Editing a nanobody against a DUF806 family protein

The starting design was a 119-residue nanobody modelled against the helices and adjoining loops of a DUF806 family protein from Lactobacillaceae. All structures and binding outcomes here were computed, with no experimental data behind them.

Target sequence: MNAVQAAQKILIDAQLEIDHVYINIIPKNVQDDSEFTDVLVTDVVESYGNYGSDKSTTLDETIALNIFYGLNTDTNAELLEDAIVSIFEQRGWSCIYSTGYTIDPDTNQLTKIMHFKRTKERG

Starting nanobody: QVQLVESGGGLVQAGGSLRLSCAASGSLFRYNSMGWYRQAPGKQRELVATIRSSGSTNYADSVKGRFTISRDNAKNTVYLQMNSLKPEDTAVYYCRHLGGYGYDYGGYWGQGTQVTVSS

Computed backbone of the complex, before any changes:
Amino acid sequence: MNAVQAAQKILIDAQLEIDHVYINIIPKNVQDDSEFTDVLVTDVVESYGNYGSDKSTTLDETIALNIFYGLNTDTNAELLEDAIVSIFEQRGWSCIYSTGYTIDPDTNQLTKIMHFKRTKERG
Amino acid sequence: QVQLVESGGGLVQAGGSLRLSCAASGSLFRYNSMGWYRQAPGKQRELVATIRSSGSTNYADSVKGRFTISRDNAKNTVYLQMNSLKPEDTAVYYCRHLGGYGYDYGGYWGQGTQVTVSS
């Protein structure tokens, strides 16, 4: 299971107040549905490390969660984000970057971006 | 895995009251939406009441004004206060974690708790 698929599974299994979890792209038929709280998971960067005998033995993976809060949601954003950090930490991911809140200019939704990193063995 | 255990059911006369409890295990309780469902013999399971992490509630029309859902995050417990009970409220009652806006994303149903309302 690649990094974005693993992250999607973590989010879905926790049954949080998230309506949809997408990987790589939000489908065109849903892009303007601003009433939903959605998360888009994308890859950010991969880094190979821990070199021995000219070959790396680890892979650092960083993914981004782009959170789009529903326009009329009553979900407490700080509580949801705290839950997300907790469930990812339980699975070996660390939150390494989090934005402040911004407004999506196309939908007017409150948005936030969070980055999570893990290290895994190559092999 | 989170476990949910329903309790508080029993036999009660029409017009009476019962309070159901649902104890949750795990650390995610305060972040989840919770719901109560019921299933009468020979009928499909139906959603009765929901409560979001914010405390916002929603009810099926058949129980509005009679049932109240509440939560106690310190005890990891959700409650269903059932007043003015009617024979048609007779069912097995189940609690569950819900996804956003009260959607059920699947999972196993527990044993539930039986409520029987006699006329």
């Amino acid at each position: 299971m690649n990094a974005v698929q693993a992250a999607q599974k973590i989010l879905i299994d926790a049954q949080l107040e998230i309506d949809h979890v997408y990987i790589n792209i939000i489908p065109k038929n849903v892009q303007d549905d601003s009433e939903f709280t959605d998360v888009l998971v994308t890859d950010v960067v991969e880094s190979y490390g821990n070199y021995g005998s000219d070959k790396s033995t680890t892979l650092d993976e960083t993914i981004a969660l782009n959170i789009f809060y529903g326009l009329n949601t009553d979900t407490n954003a700080e509580l949801l984000e705290d839950a997300i950090v907790s469930i990812f930490e339980q699975r070996g991911w660390s939150c390494i970057y989090s934005t402040g809140y911004t407004i999506d200019p196309d939908t007017n939704q409150l948005t936030k971006i969070m980055h999570f990193k893990r290290t895994k063995e190559r092999g | 895995q989170v476990q949910l255990v329903e309790s508080g059911g029993g036999l009660v006369q029409a017009g009476g009251s019962l309070r159901l409890s649902c104890a949750a295990s795990g650390s995610l309780f305060r972040y989840n939406s919770m719901g109560w469902y019921r299933q009468a013999p020979g009928k499909q399971r139906e959603l009765v009441a929901t409560i979001r992490s914010s405390g916002s509630t929603n009810y099926a029309d058949s129980v509005k004004g009679r049932f109240t859902i509440s939560r106690d995050n310190a005890k990891n417990t959700v409650y269903l206060q059932m007043n003015s009970l009617k024979p048609e409220d007779t069912a097995v009652y189940y609690c569950r974690h819900l996804g956003g806006y009260g959607y059920d994303y699947g999972g196993y149903w527990g044993q539930g708790t039986q409520v029987t309302v006699s006329s």

Residues are numbered sequentially along each chain, not by an antibody scheme. In the binder's CDR1, Leu28 and Tyr31 lay against the target's helices. CDR2 met an acidic patch, where binder Arg52 formed salt bridges with target Glu17 and Asp74 and nearby serines added hydrogen bonds. In CDR3, Tyr101 rested on target Asp19 and Phe36. Each mutant was made from, and compared with, the best design so far, called the parent sequence.

Mutant 1. Arg30Ile in CDR1: no real change in predicted binding. The arginine had formed a salt bridge with target Asp82, whereas isoleucine found no lasting partner. That bridge therefore seemed dispensable here. The parent sequence kept Arg30.

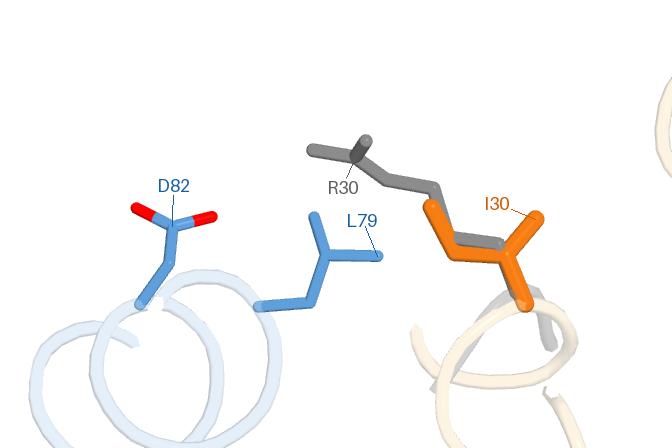
Arg30Ile beside target Leu79 and Asp82, with the old side chain gray, the new one orange and target residues blue. These views use one predicted model apiece and draw its polar contacts as dashes; some don't hold up in repeat predictions, and the text doesn't count them.

Mutant 2. The computed binding call for Ser33Ile in CDR1 was a large loss. Serine had hydrogen-bonded to target Glu17, and the mutant could not be placed reliably on the target. A bulky, branched hydrocarbon probably made a poor neighbour for that carboxylate. The edit was dropped.

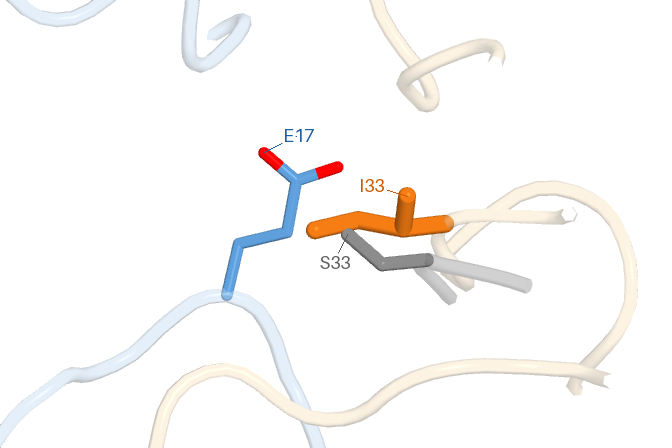
Ser33Ile with target Glu17.

Mutant 3. When Asn32Asp went into CDR1, predicted affinity fell sharply. Asparagine had hydrogen-bonded to the backbone of target Ala14 and Gln15. Aspartate is similar in size but cannot donate such bonds and brings negative charge to an acidic surface, which may explain why no dependable binding mode emerged. Asn32 stayed.

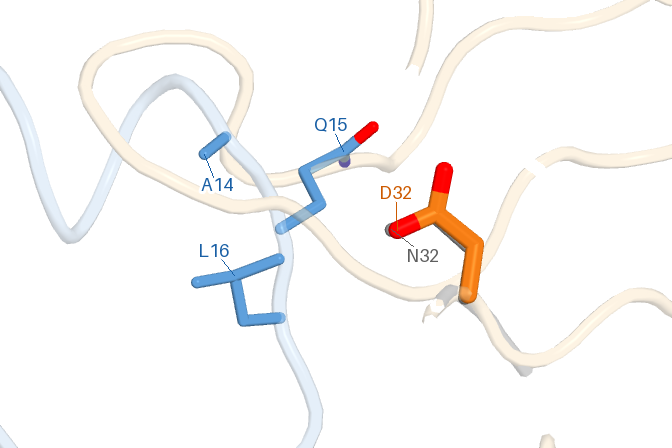
Asn32Asp laid onto the parent's pose, near target Ala14, Gln15 and Leu16.

Mutant 4. Together, Ser33His in CDR1 and Ser54Gly in CDR2 greatly lowered predicted affinity. They removed the hydroxyls that had bonded to target Glu17 and Asp74, respectively, and left the binder's placement uncertain. Neither could be blamed alone, and neither was kept.

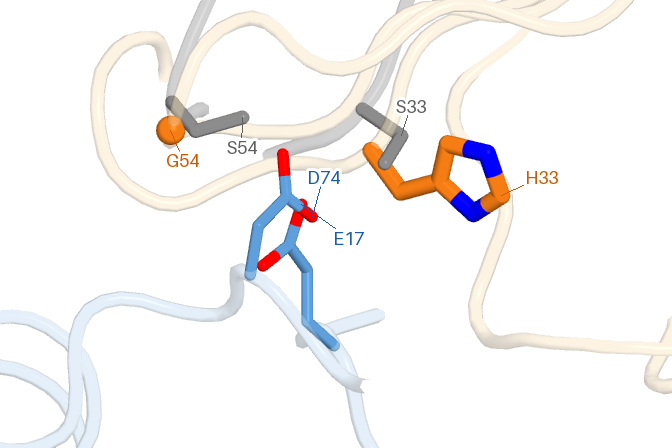
Ser33His and Ser54Gly with target Glu17 and Asp74.

Mutant 5. The outcome of Tyr31Thr in CDR1 with Tyr101Asn in CDR3 was a large loss of predicted binding. Tyr31 had covered target Leu79, Asp82 and Ala83 and hydrogen-bonded to Asp82, while Tyr101 had leaned on target Asp19 and Phe36. The shorter side chains probably could not replace that aromatic surface. No convincing complex formed, and the parent sequence stood.

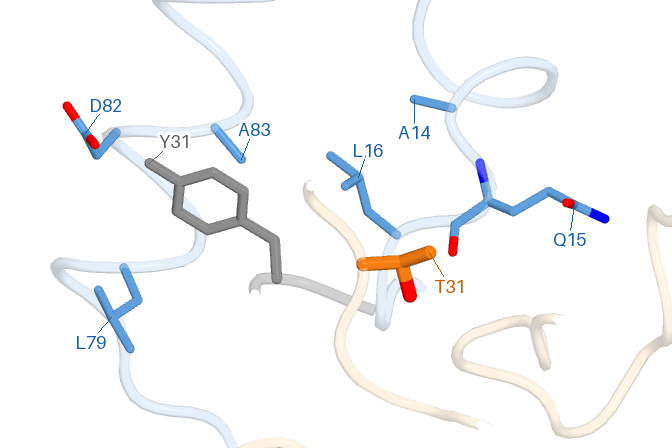
Tyr31Thr laid onto the parent's pose, with target residues including Leu79, Asp82 and Ala83.

Mutant 6. Gly100Asn with Tyr105Phe, both in CDR3: a worse predicted binder. Gly100 had only grazed the target loop from Leu16 to Asp19, and Tyr105 had just reached target Gln15. These faint contacts did not explain the loss, and the mutant had no trustworthy placement to inspect. Both edits were discarded.

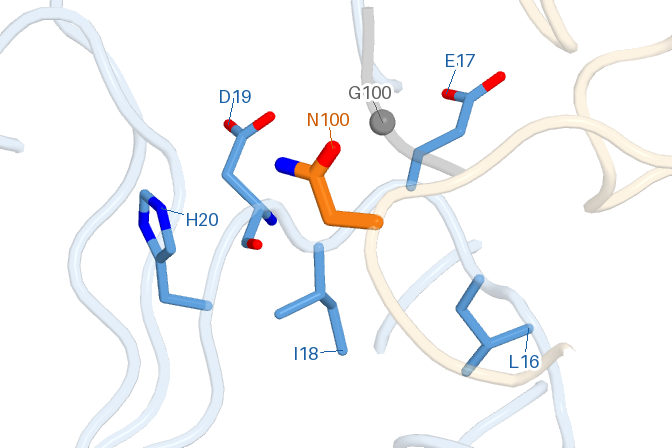
Gly100Asn laid onto the parent's pose, beside target Leu16 through His20.

Mutant 7. The computed binding call for Arg30Tyr in CDR1 with Ser54Ala in CDR2 was a loss. The side chains that had bonded to target Asp82 and Asp74 were gone, and the docking became doubtful. Since Arg30 had been replaceable by isoleucine, suspicion fell on the missing serine hydroxyl or the added ring. The parent sequence was unchanged.

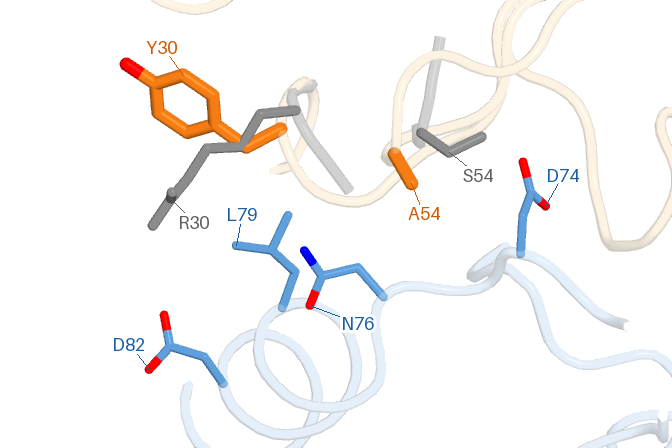
Arg30Tyr and Ser54Ala with target Asp74, Asn76, Leu79 and Asp82.

Mutant 8. With Ser33Tyr in CDR1, predicted affinity fell steeply. Tyrosine keeps a hydroxyl but holds it much farther from the backbone, probably too far to reproduce serine's bond to target Glu17. The mutant found no clear seat on the target, and Ser33 was retained.

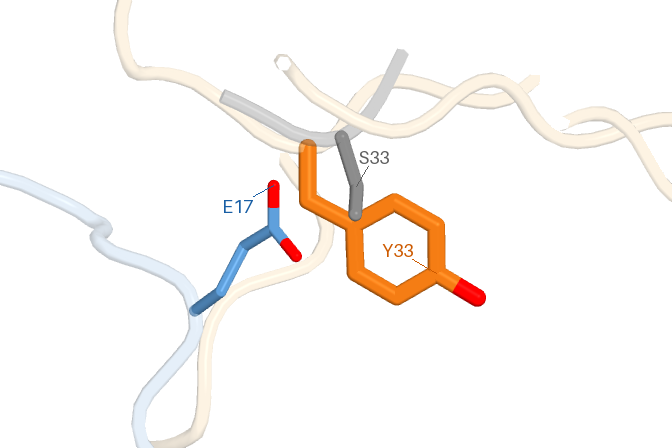
Ser33Tyr with target Glu17.

Mutant 9. Arg30His in CDR1 and Ser54Arg in CDR2 lowered predicted affinity by a wide margin. They replaced the partners of target Asp82 and Asp74, and no reliable arrangement resulted. Arginine might seem a good match for Asp74, but it may have been too long for this position, although its effect was not isolated. Neither edit was carried forward.

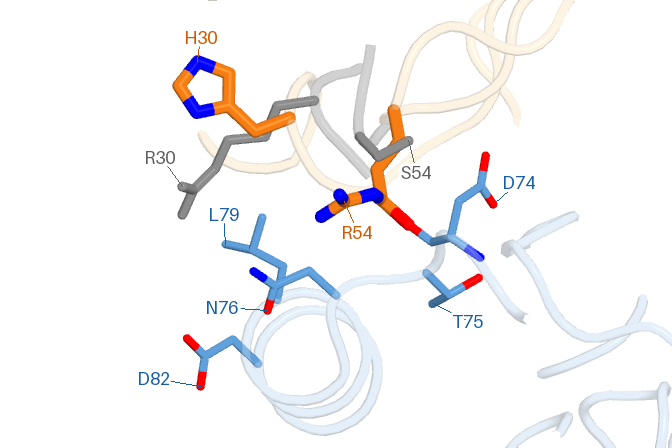
Arg30His and Ser54Arg with target residues including Asp74, Thr75 and Asp82.

Mutant 10. The outcome of Tyr101Met in CDR3 was no real change in predicted binding. Methionine still lay against target Asp19 and Phe36, suggesting that a ring was unnecessary here. The backbones of binder Met101 and Gly100 gained hydrogen bonds to Asp19, and binder Tyr105 bonded to the backbone of target Leu16 and Ile18. These additions brought no clear advantage, so the parent sequence remained.

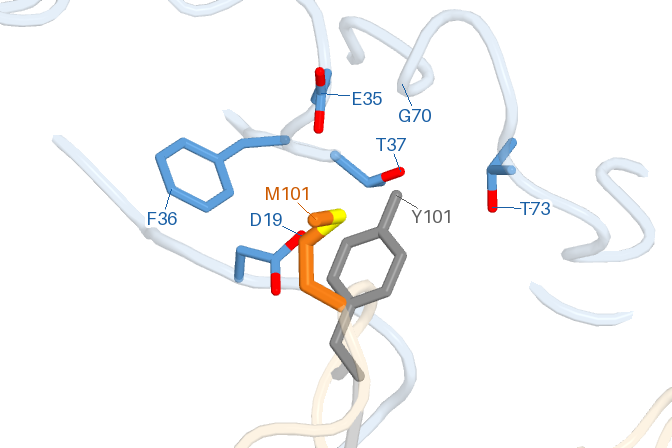
Tyr101Met with target residues including Asp19, Glu35 and Phe36.

Mutant 11. Gly100Ile with Tyr101Arg in CDR3: a better predicted binder. Where glycine had made little contact, isoleucine nestled against target Ile12, Ile18, His20 and Val21. Arginine lay along target Asp19, His20 and Phe36, making both a salt bridge and a backbone-to-backbone hydrogen bond with Asp19. Its length and charge plausibly suited that acidic site. Binder Tyr105 also bonded to the backbone of target Ile12. The credit could not be divided, and both edits entered the parent sequence.

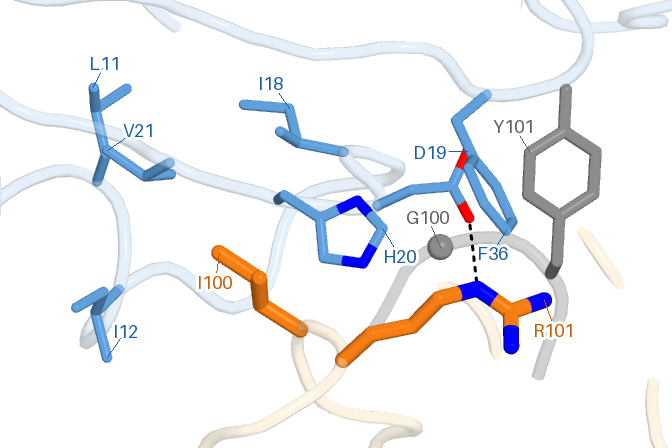
Gly100Ile and Tyr101Arg near target Ile12, Asp19, His20 and Phe36, with the old binder laid onto the new pose.

Mutant 12. The computed binding call for Asn32Gln in CDR1 with Gly99Ala in CDR3 was a gain. Glutamine, still a neutral amide, kept the bond to the backbone of target Ala14 but lost that to Gln15. Alanine, like glycine, only brushed target Gln15, and binder Arg101 lost its salt bridge. The contacts did not account for the improvement. Both edits were carried forward.

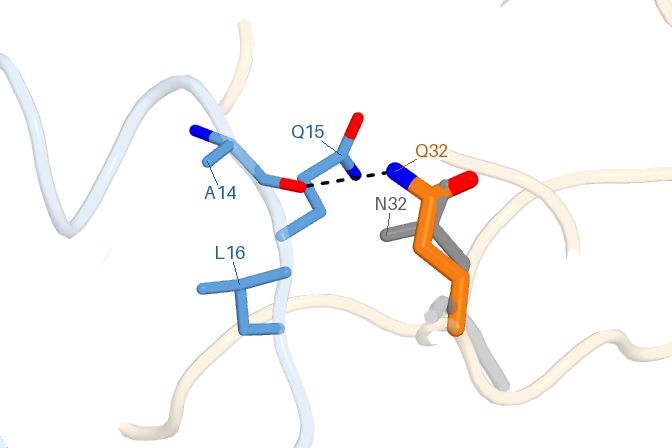
Asn32Gln with target Ala14, Gln15 and Leu16.

Mutant 13. When Ser54Asn went into CDR2 and Tyr105Asp into CDR3, predicted affinity fell. Asn54 bonded to the backbone of target Asp74 but lacked serine's packing. Tyr105 had rested on target Ile12 and Gln15 and bonded to the Ile12 backbone, whereas aspartate scarcely reached Gln15. The lost contact probably outweighed the return of binder Arg101's salt bridge to target Asp19. The pair was dropped.

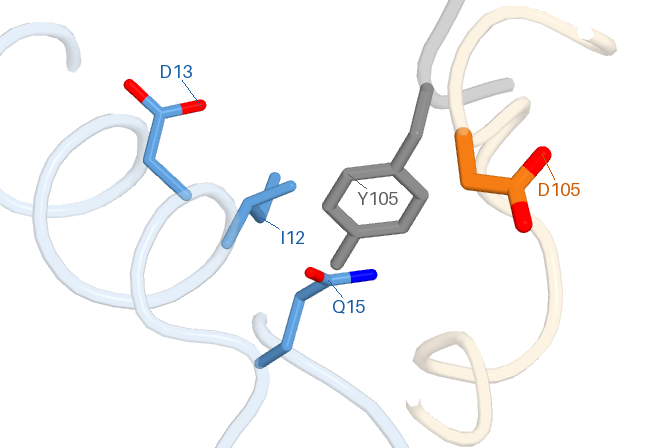
Tyr105Asp with target Ile12, Asp13 and Gln15.

Mutant 14. Ser33Asp in CDR1 and Tyr103His in CDR3 lowered predicted affinity severely. Tyr103 had lain on target Ile12 and hydrogen-bonded to target Gln8 and the Val21 backbone. Histidine may have fallen short of those partners, while Asp33 probably repelled target Glu17. The modelled complex was too uncertain to confirm either idea, and the parent sequence stood.

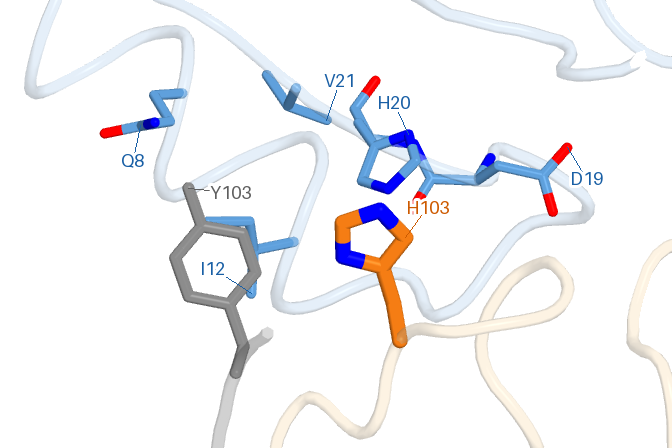
Tyr103His laid onto the parent's pose, with target residues including Gln8, Ile12 and Val21.

Mutant 15. The outcome of Ile100Gly, a reversion in CDR3, was a gain in predicted binding. Isoleucine's packing against target Ile12 and His20 gave way to a backbone hydrogen bond with target Asp19, and the binder shifted. Its Arg30 regained the salt bridge to target Asp82, while Tyr31 settled against Asp82 and Ser33 against target Glu17. Binder Ser54 let go of target Asp74, and Arg101 lost its backbone-to-backbone bond with Asp19. Glycine's small size and flexibility may have allowed a better overall fit. This mutant became the parent sequence.

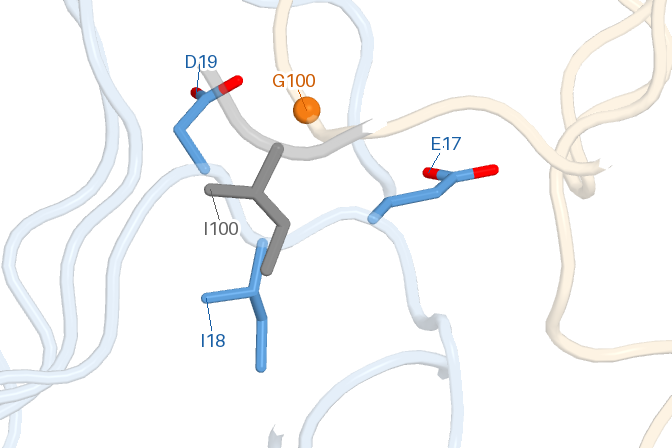
Ile100Gly beside target Glu17, Ile18 and Asp19, with the old binder laid onto the new pose.

Mutant 16. Tyr105Ser in CDR3: a worse predicted binder. Tyrosine had lain across target Gln15 and hydrogen-bonded to the backbone of Leu16 and Ile18, while serine bonded only to Gln15. A hydroxyl apparently did not suffice without the ring's reach and surface. Tyr105 stayed.

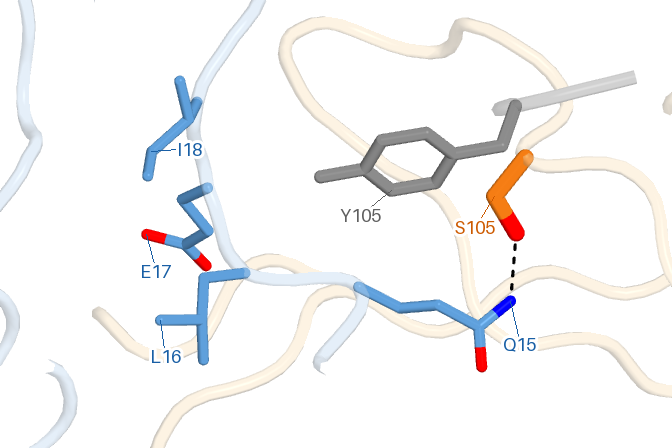
Tyr105Ser with target Gln15 through Ile18.

The best design overall was mutant 15, which differed from the start by Asn32Gln, Gly99Ala and Tyr101Arg. It was predicted to bind far better than the starting design, with moderate confidence in the modelled interface.

Final sequence: QVQLVESGGGLVQAGGSLRLSCAASGSLFRYQSMGWYRQAPGKQRELVATIRSSGSTNYADSVKGRFTISRDNAKNTVYLQMNSLKPEDTAVYYCRHLAGRGYDYGGYWGQGTQVTVSS

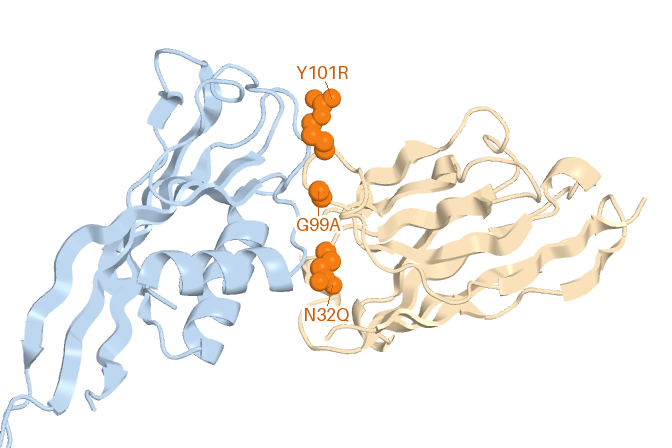
The whole final complex, with the target pale blue, the binder pale orange and side chains that differ from the start as orange spheres.

The predictions favored a binder that offered hydrogen-bond donors and positive charge to the target's acidic loops. Binder Ser33, Arg52, Ser53 and Ser56 held the patch formed by target Glu17 and Asp74, while Leu28 and Tyr31 supplied hydrophobic surface for the helices. Position 32 suited a neutral amide, with Gln32 favored in company with Ala99. In CDR3, the preferred combination was glycine at 100, a long side chain such as arginine at 101 over target Asp19 and Phe36, and tyrosine at 105. Arg30 could give way to isoleucine in the starting design. The predictions argued against bulk at 33, aspartate at 32 and a short side chain at 105. Replacing Tyr31, Ser54 or Tyr103 was also disfavored, though each was only tested alongside another edit.